User: What surface of the target does this nanobody cover? The target is 7,8-dihydroneopterin aldolase from Alloprevotella: MIEIALHQLQFYAFHGCLPQERVVGGDYTVDVHLILPDATTAIEEDDLNGTVNYAGVYEVVREEMEKPSNLLEHVCGRINRRLLTTFPLISAVTLTLTKVNPPIGAACLGASVTITTKREEV
The starting binder is: QVQLQESGGGLVQPGGSLRLSCIASGRTSDISRAGWFRQVPGKERTFVSGISSILGNAYYVNSVKGRFTISRDRAKNTVYLQMNSLKPEDTAVYYCAAFGTIDLELYWGQGTQVTVSS

Predicted starting complex, target first:
């Protein structure tokens, strides 16, 4: 078993329910965790086909982050489904999407949604 | 509770450059994002560029990428828009905007005219 992670990918995006969020945008971070249940080919044979290209993972995340949505949950759902359909070796995706400095009427460093999606759920 | 003052507009020939400034005063510690918008008479304001306060990431619409640069000076509470390689279609009133995360308000400046013509 391999766990692959991308830590704190940074984006400027326009997600949210408030009109101001859609107009001005803001900072987001994404943490991605991937479970690959069969690690043998990557570990023992140094074969790229036995693993997942994390640059390709980033590209999926970037493309979905460019599509504004009301709910962070909706964004996470799109990303997780695309990662599972794009990369057959992945059995599960855990994604944390953080809105940095969220507009909630109080001082807050970030608000996040974490969603785990398993292959059998896609 | 936040006041924004733009400056730096004017008349310039195609291919020229201008630097817009937006100075914020009042309760500026609540501002998390700032940006530039532009408006041609008879049209709605359209987004040009934005910058965040925490990570400092910048965003540009496709029509200005590579020509415009947004930046900020936190010590002066000022956001800049450096506009290079100006085209006649960049002619507009440019507005500074800032978003306060405590009061949930979007603040606007008065606008500064940019005119690009030969």
């Amino acid at each position: 078993m391999i766990e692959i992670a991308l830590h704190q990918l940074q984006f400027y995006a326009f997600h949210g329910c408030l009109p101001q969020e859609r107009v001005v945008g803001g900072d987001y971070t994404v943490d991605v965790h991937l479970i690959l249940p069969d690690a043998t080919t990557a570990i023992e044979e140094d074969d790229l086909n036995g693993t997942v290209n994390y640059a390709g993972v980033y590209e999926v995340v970037r493309e979905e982050m460019e599509k504004p949505s009301n709910l962070l949950e909706h964004v996470c759902g799109r990303i997780n489904r695309r990662l599972l359909t794009t990369f057959p070796l992945i059995s599960a995706v855990t994604l944390t999407l953080t809105k940095v400095n969220p507009p909630i009427g109080a001082a807050c460093l970030g608000a996040s949604v974490t969603i785990t999606t398993k292959r059998e759920e896609v | 509770q936040v006041q924004l003052q733009e400056s730096g507009g004017g008349l310039v020939q195609p291919g020229g450059s201008l630097r817009l400034s937006c100075i914020a005063s009042g309760r500026t510690s609540d501002i998390s994002r700032a940006g530039w918008f532009r408006q041609v008479p008879g049209k709605e304001r359209t987004f040009v560029s934005g910058i965040s306060s925490i990570l400092g990431n910048a965003y540009y619409v496709n029509s200005v990428k590579g020509r415009f640069t947004i930046s900020r000076d936190r010590a002066k509470n000022t956001v800049y828009l450096q506009m290079n390689s100006l085209k006649p279609e960049d002619t507009a009133v440019y507005y500074c905007a800032a978003f306060g995360t405590i009061d949930l308000e979007l603040y606007w400046g008065q606008g500064t005219q940019v005119t690009v013509s030969s």

Expert: It covers target strand residues Q10, Y12, D27 and V100, nearby F14, a helical patch around Q20 to V24, and the loop from N101 to A106. Numbering is sequential along each chain, not an antibody scheme. All structures and binding effects here are computed predictions, not measurements.

User: Binder S32 touches target N101, and F99 lies against target Q20 and P103. Do S32Q and F99L compromise recognition?

Expert: Yes, predicted recognition suffers. Both new side chains keep the same partners, so the contacts don't explain the loss.

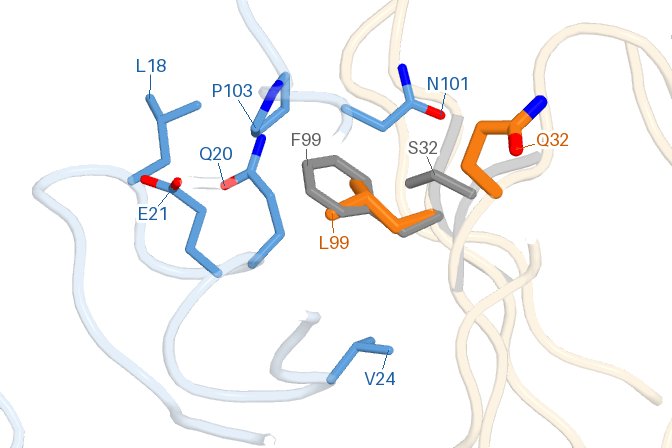
F99L and S32Q near target Q20, N101 and P103, with old side chains gray, new ones orange and target residues blue. These views use one predicted model apiece and draw its polar contacts as dashes; the text goes by what most predictions agree on, which may be fewer bonds.

User: Binder I54 rests on target V100 and N101, and L106 on target V24. Does the I54L, L106Q variant bind more tightly?

Expert: No, predicted binding is weaker, and the binder cannot be placed reliably. Altered branching at 54 or polarity beside the target valine could be responsible.

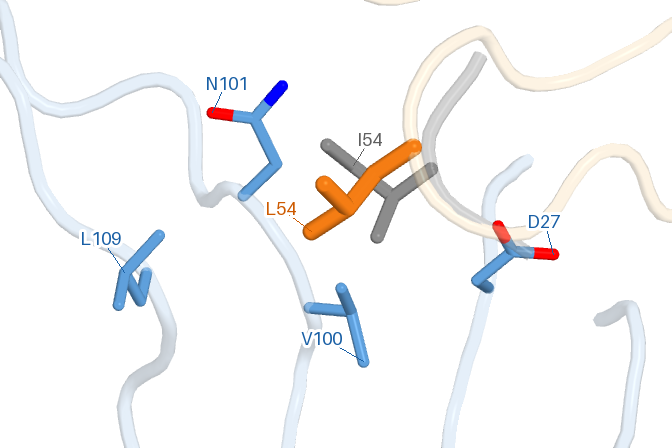
I54L near target D27, V100 and N101.

User: Binder Y59 meets target Y12 and F14, while F99 meets target Q20 and P103. Are Y59W and F99N bad news?

Expert: Yes, very bad for predicted binding, with no trustworthy arrangement. Tryptophan may fit poorly, or asparagine may offer the target proline too little nonpolar surface.

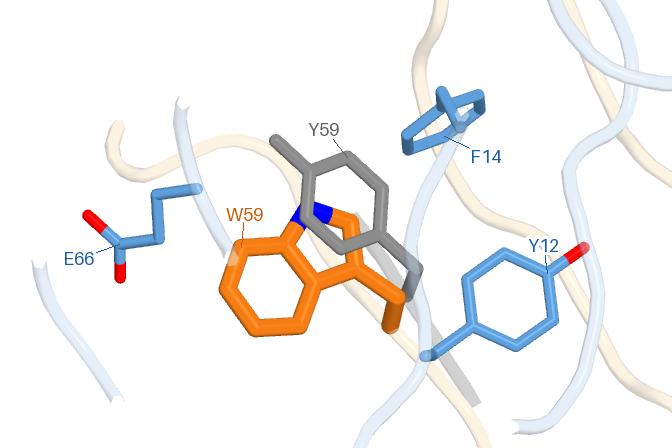
Y59W near target Y12 and F14.

User: Binder S53 grazes target N101, and L106 contacts target V24. Do S53M and L106K compromise recognition?

Expert: Yes, severely in the prediction, and the docking is uncertain. A charge beside the target's valines is a plausible cause, though it isn't isolated.

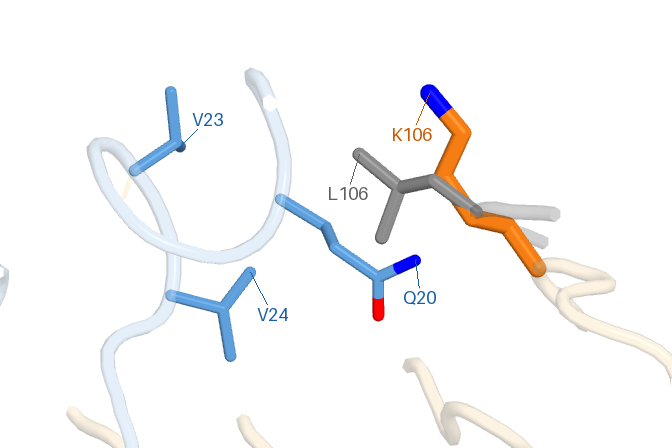
L106K near target Q20, V23 and V24.

User: Binder S52 hydrogen-bonds to target D27, and I54 rests on target V100 and N101. Do S52G and I54T tighten binding?

Expert: Yes, predicted binding is far tighter, making this the best design so far. T54 keeps V100 and hydrogen-bonds to N101. G52 hardly reaches the target, but binder G56 gains a backbone bond to D27, and N57 one to target F11's backbone. Glycine may let CDR2 settle closer while threonine suits a partly polar site.

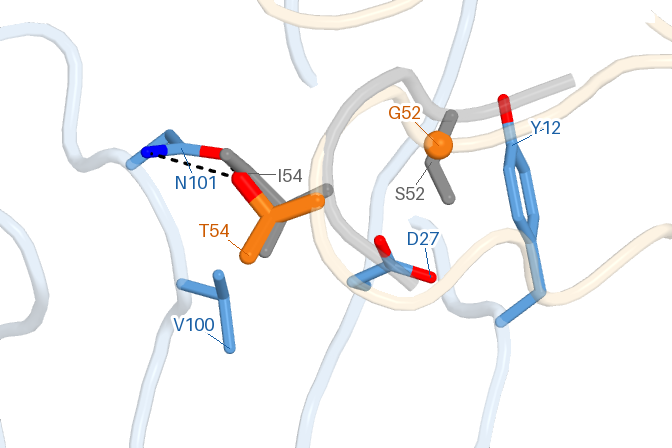
I54T and S52G near target Y12, D27, V100 and N101.

User: Binder A34 skims target Y12 and V24. L55 covers target Q10, D27 and V100, with a backbone bond to D27. Are A34K and L55V bad news?

Expert: Yes, predicted binding drops. Both keep their contacts, although binder R33 loses V24. The shorter valine may fill its site less well.

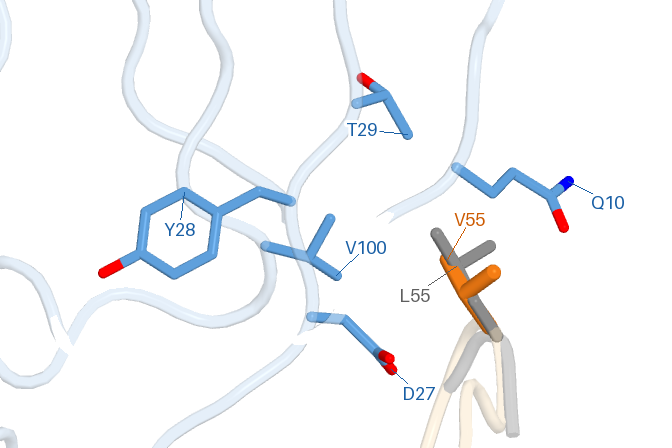
L55V near target Q10, D27 and V100.

User: Binder G50 grazes target Y12, and L106 now touches target V23. Do G50A and L106Y compromise recognition?

Expert: Yes, the predicted loss is large. A50 presses on Y12, and Y106 meets target Q20 and V24. Binder T54 loses V100 and L55 its backbone bond to D27, suggesting that added bulk shifts the binder.

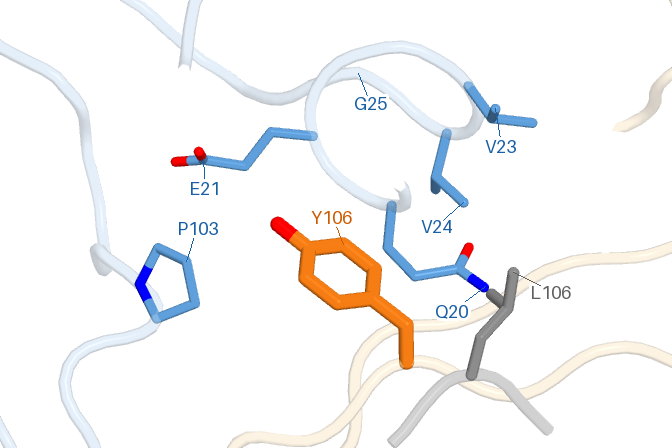
L106Y near target Q20, V23 and V24.

User: Binder R33 lies along target V24 to G26, bonding to G25's backbone, and A58 skims target Y12. Does the R33N, A58L variant bind more tightly?

Expert: No, predicted binding is essentially unchanged. N33 keeps the G25 bond without V24, and L58 stays peripheral. Arginine's length and charge seem dispensable.

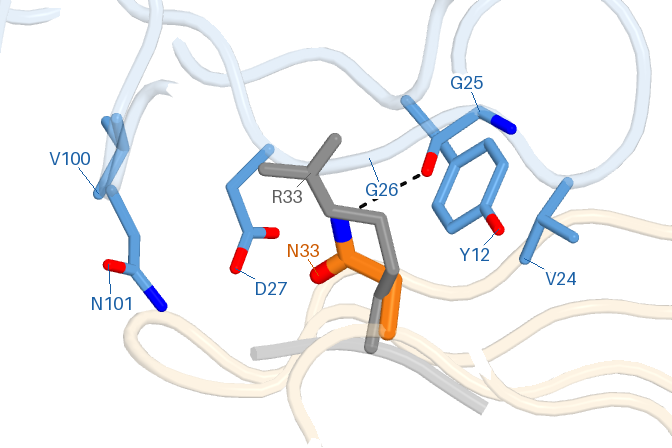
R33N near target V24, G25 and G26.

User: Binder L55 covers target Q10, D27 and V100, and G56 bonds to D27 through its backbone. Are L55F and G56S bad news?

Expert: Neither good nor bad, by prediction. F55 also reaches target T29. S56 loses the D27 bond while binder T54 gains one, perhaps compensating.

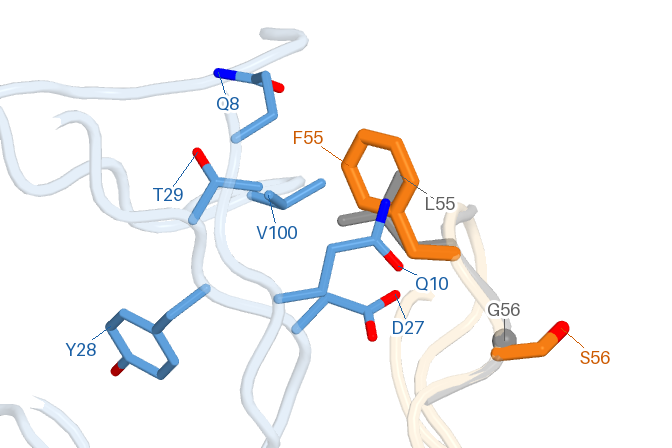
L55F and G56S near target Q10, D27, T29 and V100.

User: Binder G52 grazes target Y12 and D27, and I102 touches target A106. Do G52L and I102V compromise recognition?

Expert: Yes, predicted recognition falls sharply, with no dependable placement. Leucine probably crowds the space at 52, though the trimmed 102 may contribute.

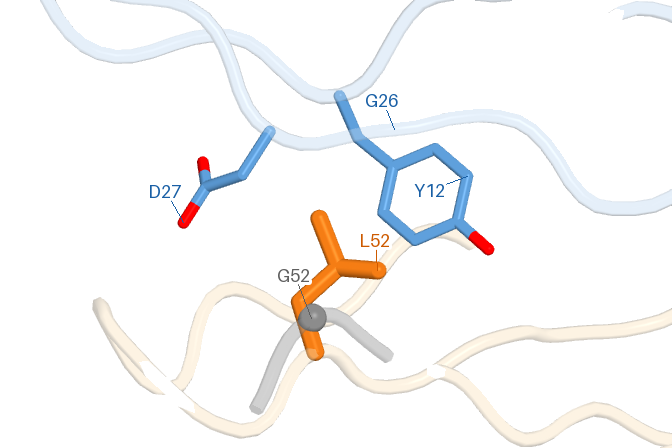
G52L near target Y12, G26 and D27.

User: Binder G35 skims target V24, and G56 has its backbone bond to target D27. Do G35A and G56L tighten binding?

Expert: No, computed binding is about level. A35 remains marginal and L56 keeps the bond, which needs no particular side chain.

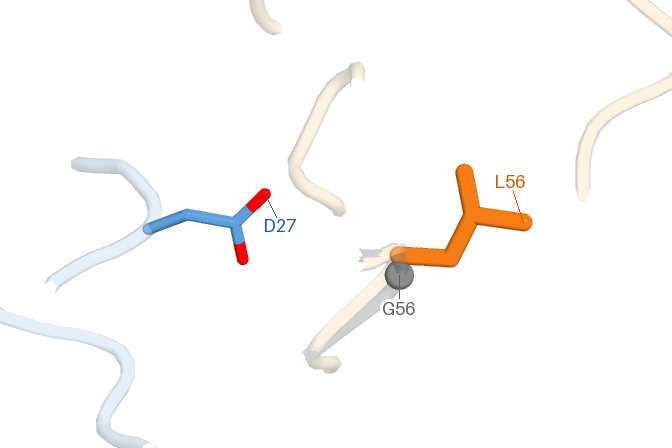
G56L near target D27.

User: Binder R33 spans target V24 to G26. Binder T101 touches target P103 and pairs backbones with target G105. Are R33S and T101S bad news?

Expert: No, they are good news for predicted binding, and this becomes the best design so far. S33 keeps just the G25 bond, and S101 only brushes the target loop. Binder I102 gains target A107, and T54 replaces G56 in bonding to D27. Smaller side chains may ease seating, but neither change earns separate credit.

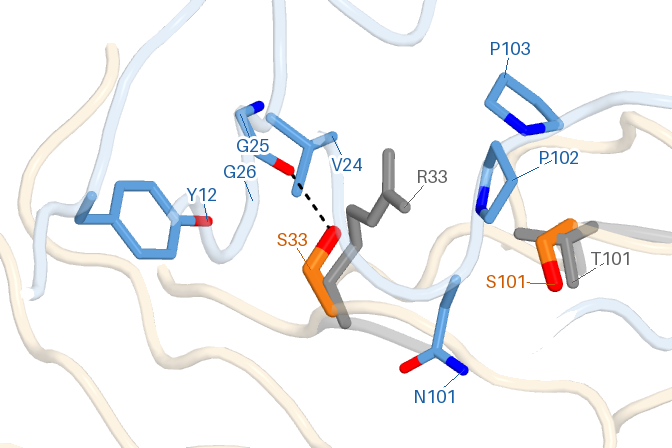
R33S and T101S near target V24, G25, N101 and P103.

User: Binder N57 contacts target Q10, F11, Y12 and D27, hydrogen-bonding to F11 and D27. Binder S101 brushes the target loop. Do N57A and S101T compromise recognition?

Expert: Yes, in the prediction. A57 keeps only Y12 and the backbone bond to D27. T101 regains target G105, while binder I102 loses A107. Lost coverage at 57 may hurt, as may restoring threonine.

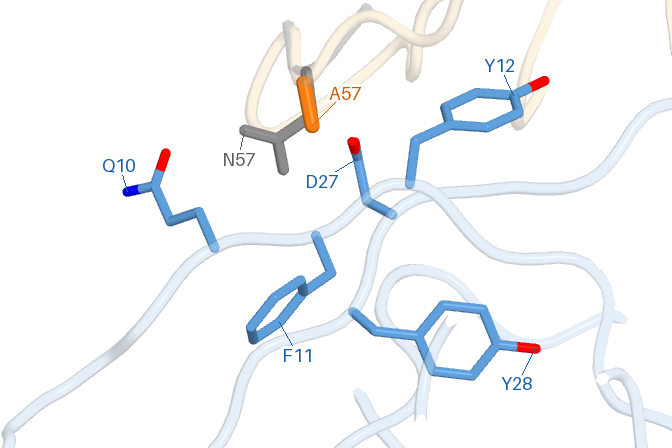
N57A near target Q10, F11, Y12 and D27.

User: Binder S53 now grazes target D27, and A58 target Y12. Does the S53M, A58T variant bind more tightly?

Expert: Yes, it is predicted to, and it becomes the best design so far. Both positions stay peripheral, but binder N57 gains a hydrogen bond to target Q10 as L55 leaves it, so the benefit may be indirect. This also points toward L106K in the earlier S53M pairing, although the background differs.

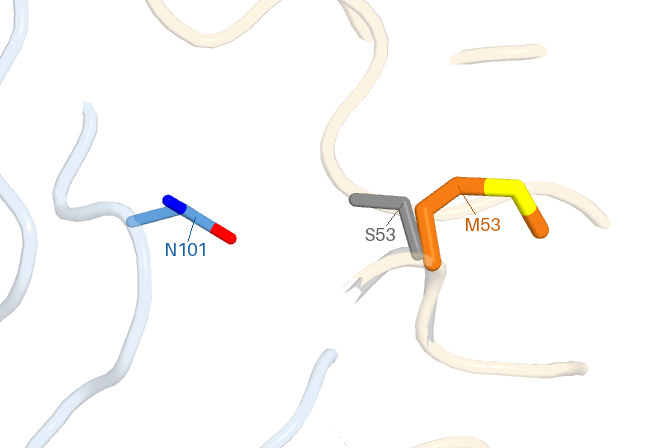
S53M near target N101.

User: Binder A34 skims target Y12 and V24, and G56 skims target D27. Are A34K and G56L bad news?

Expert: No, they are predicted to be neutral. Neither adds contact, and binder N57 loses its Q10 bond. Tolerance of lysine here suggests L55V caused the earlier drop.

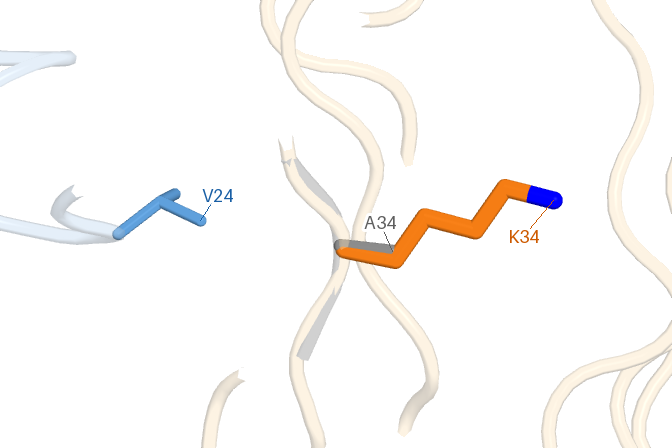
A34K near target V24.

User: Binder N57 hydrogen-bonds to target Q10, F11 and D27, and F99 lies against target Q20 and P103. Do N57L and F99L compromise recognition?

Expert: No, predicted recognition is unaffected. L57 keeps its neighbours and the backbone bond to D27. L99 loses P103, while binder S101 gains bonds to target N101 and I104. Given the alanine result, filling space at 57 may matter more than side-chain hydrogen bonds.

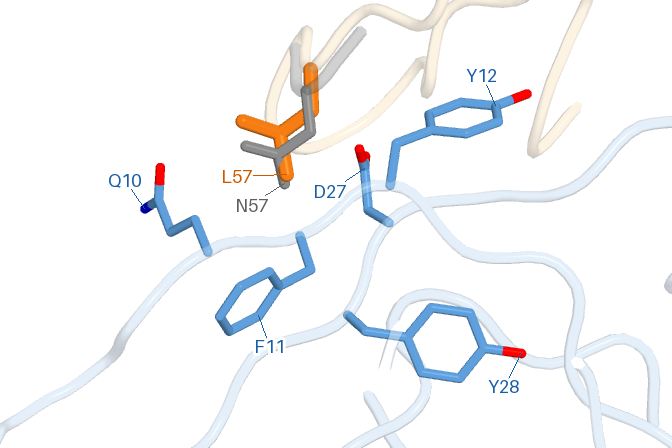
N57L near target Q10, F11, Y12 and D27.

User: Binder Y59 meets target Y12 and F14. Binder L104 touches target P103, with a backbone bond to target Q20. Do Y59H and L104I tighten binding?

Expert: No, predicted binding holds steady. Both keep those contacts, probably because one remains a flat ring and the other a similarly sized hydrophobe.

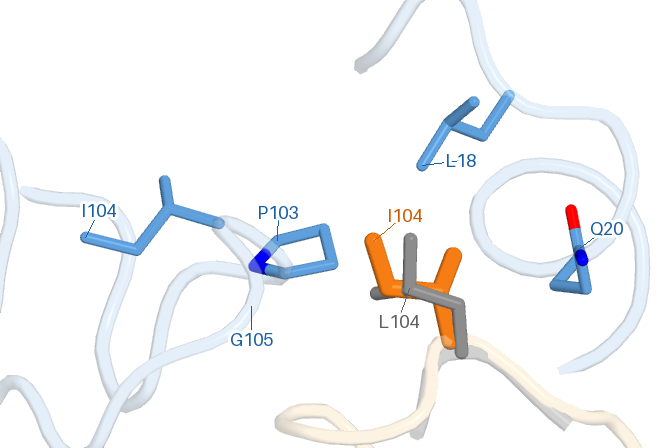
L104I near target Q20 and P103.

User: Binder L55 lies on target D27 and V100, and Y59 on target Y12 and F14. Are L55T and Y59I bad news?

Expert: Yes, very bad by prediction. Both keep their partners, but the backbone bonds from binder 54, 55 and 57 to D27 disappear, with T55 bonding through its side chain instead. Branching near the backbone at 55, as with valine, may fit poorly, or 59 may need a ring.

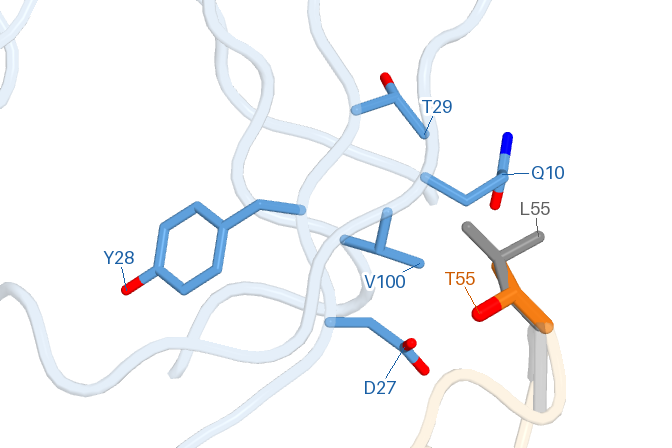
L55T near target Q10, D27 and V100.

User: Binder G50 and I51 both graze target Y12. Do G50F and I51W compromise recognition?

Expert: Yes, predicted recognition weakens. F50 contacts target Y12 and V24, and W51 stays marginal. Binder S33 loses its G25 bond and N57 its Q10 bond, so bulk may displace these neighbours.

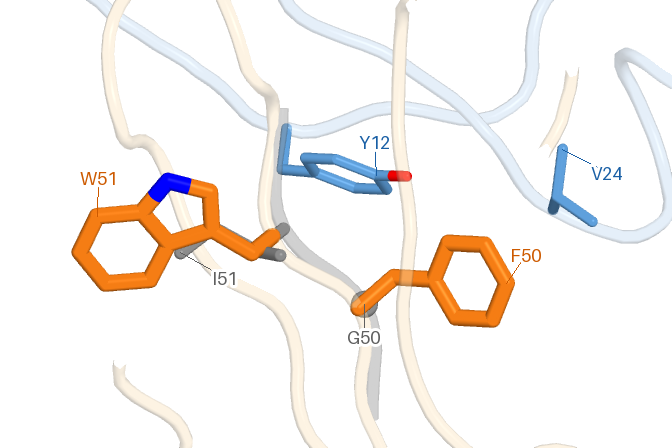
G50F and I51W near target Y12 and V24.

User: Which design comes out best overall?

Expert: The one carrying R33S, S52G, S53M, I54T, A58T and T101S. It is predicted to bind far better than the start, with a confidently modelled interface: QVQLQESGGGLVQPGGSLRLSCIASGRTSDISSAGWFRQVPGKERTFVSGIGMTLGNTYYVNSVKGRFTISRDRAKNTVYLQMNSLKPEDTAVYYCAAFGSIDLELYWGQGTQVTVSS

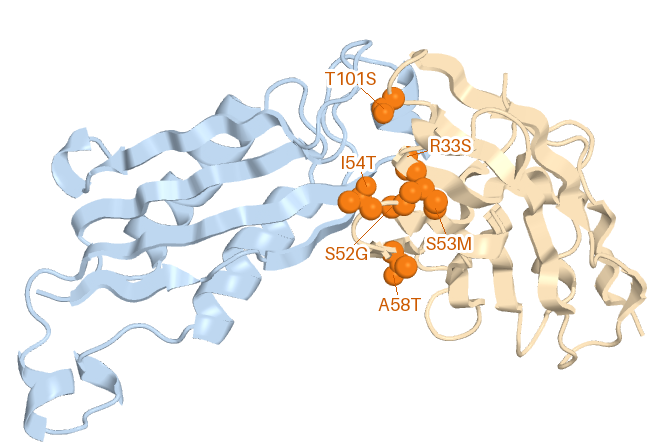
The final complex, with the target pale blue, the binder pale orange and side chains that differ from the start as orange spheres.

User: What does this target want from a binder?

Expert: The predictions favor a CDR2 whose backbone at 54, 55 and 57 bonds to target D27. That goes with glycine at 52, threonine at 54 beside target V100 and N101, leucine or phenylalanine at 55, and asparagine or leucine at 57. Tyrosine or histidine at 59 suits target Y12 and F14.

Elsewhere, they favor small polar residues at binder 33 and 101, and hydrophobic ones at 99, 102, 104 and 106 against the target's helical patch and P103 to A107, supported by framework F37 and F47. Binder 34, 56 and 58 look tolerant.

They disfavor anything beyond glycine at 50, bulk at 52, valine or threonine at 55, alanine at 57, and polar, charged or aromatic replacements for L106. Because the changes come in pairs, these individual preferences remain inferences.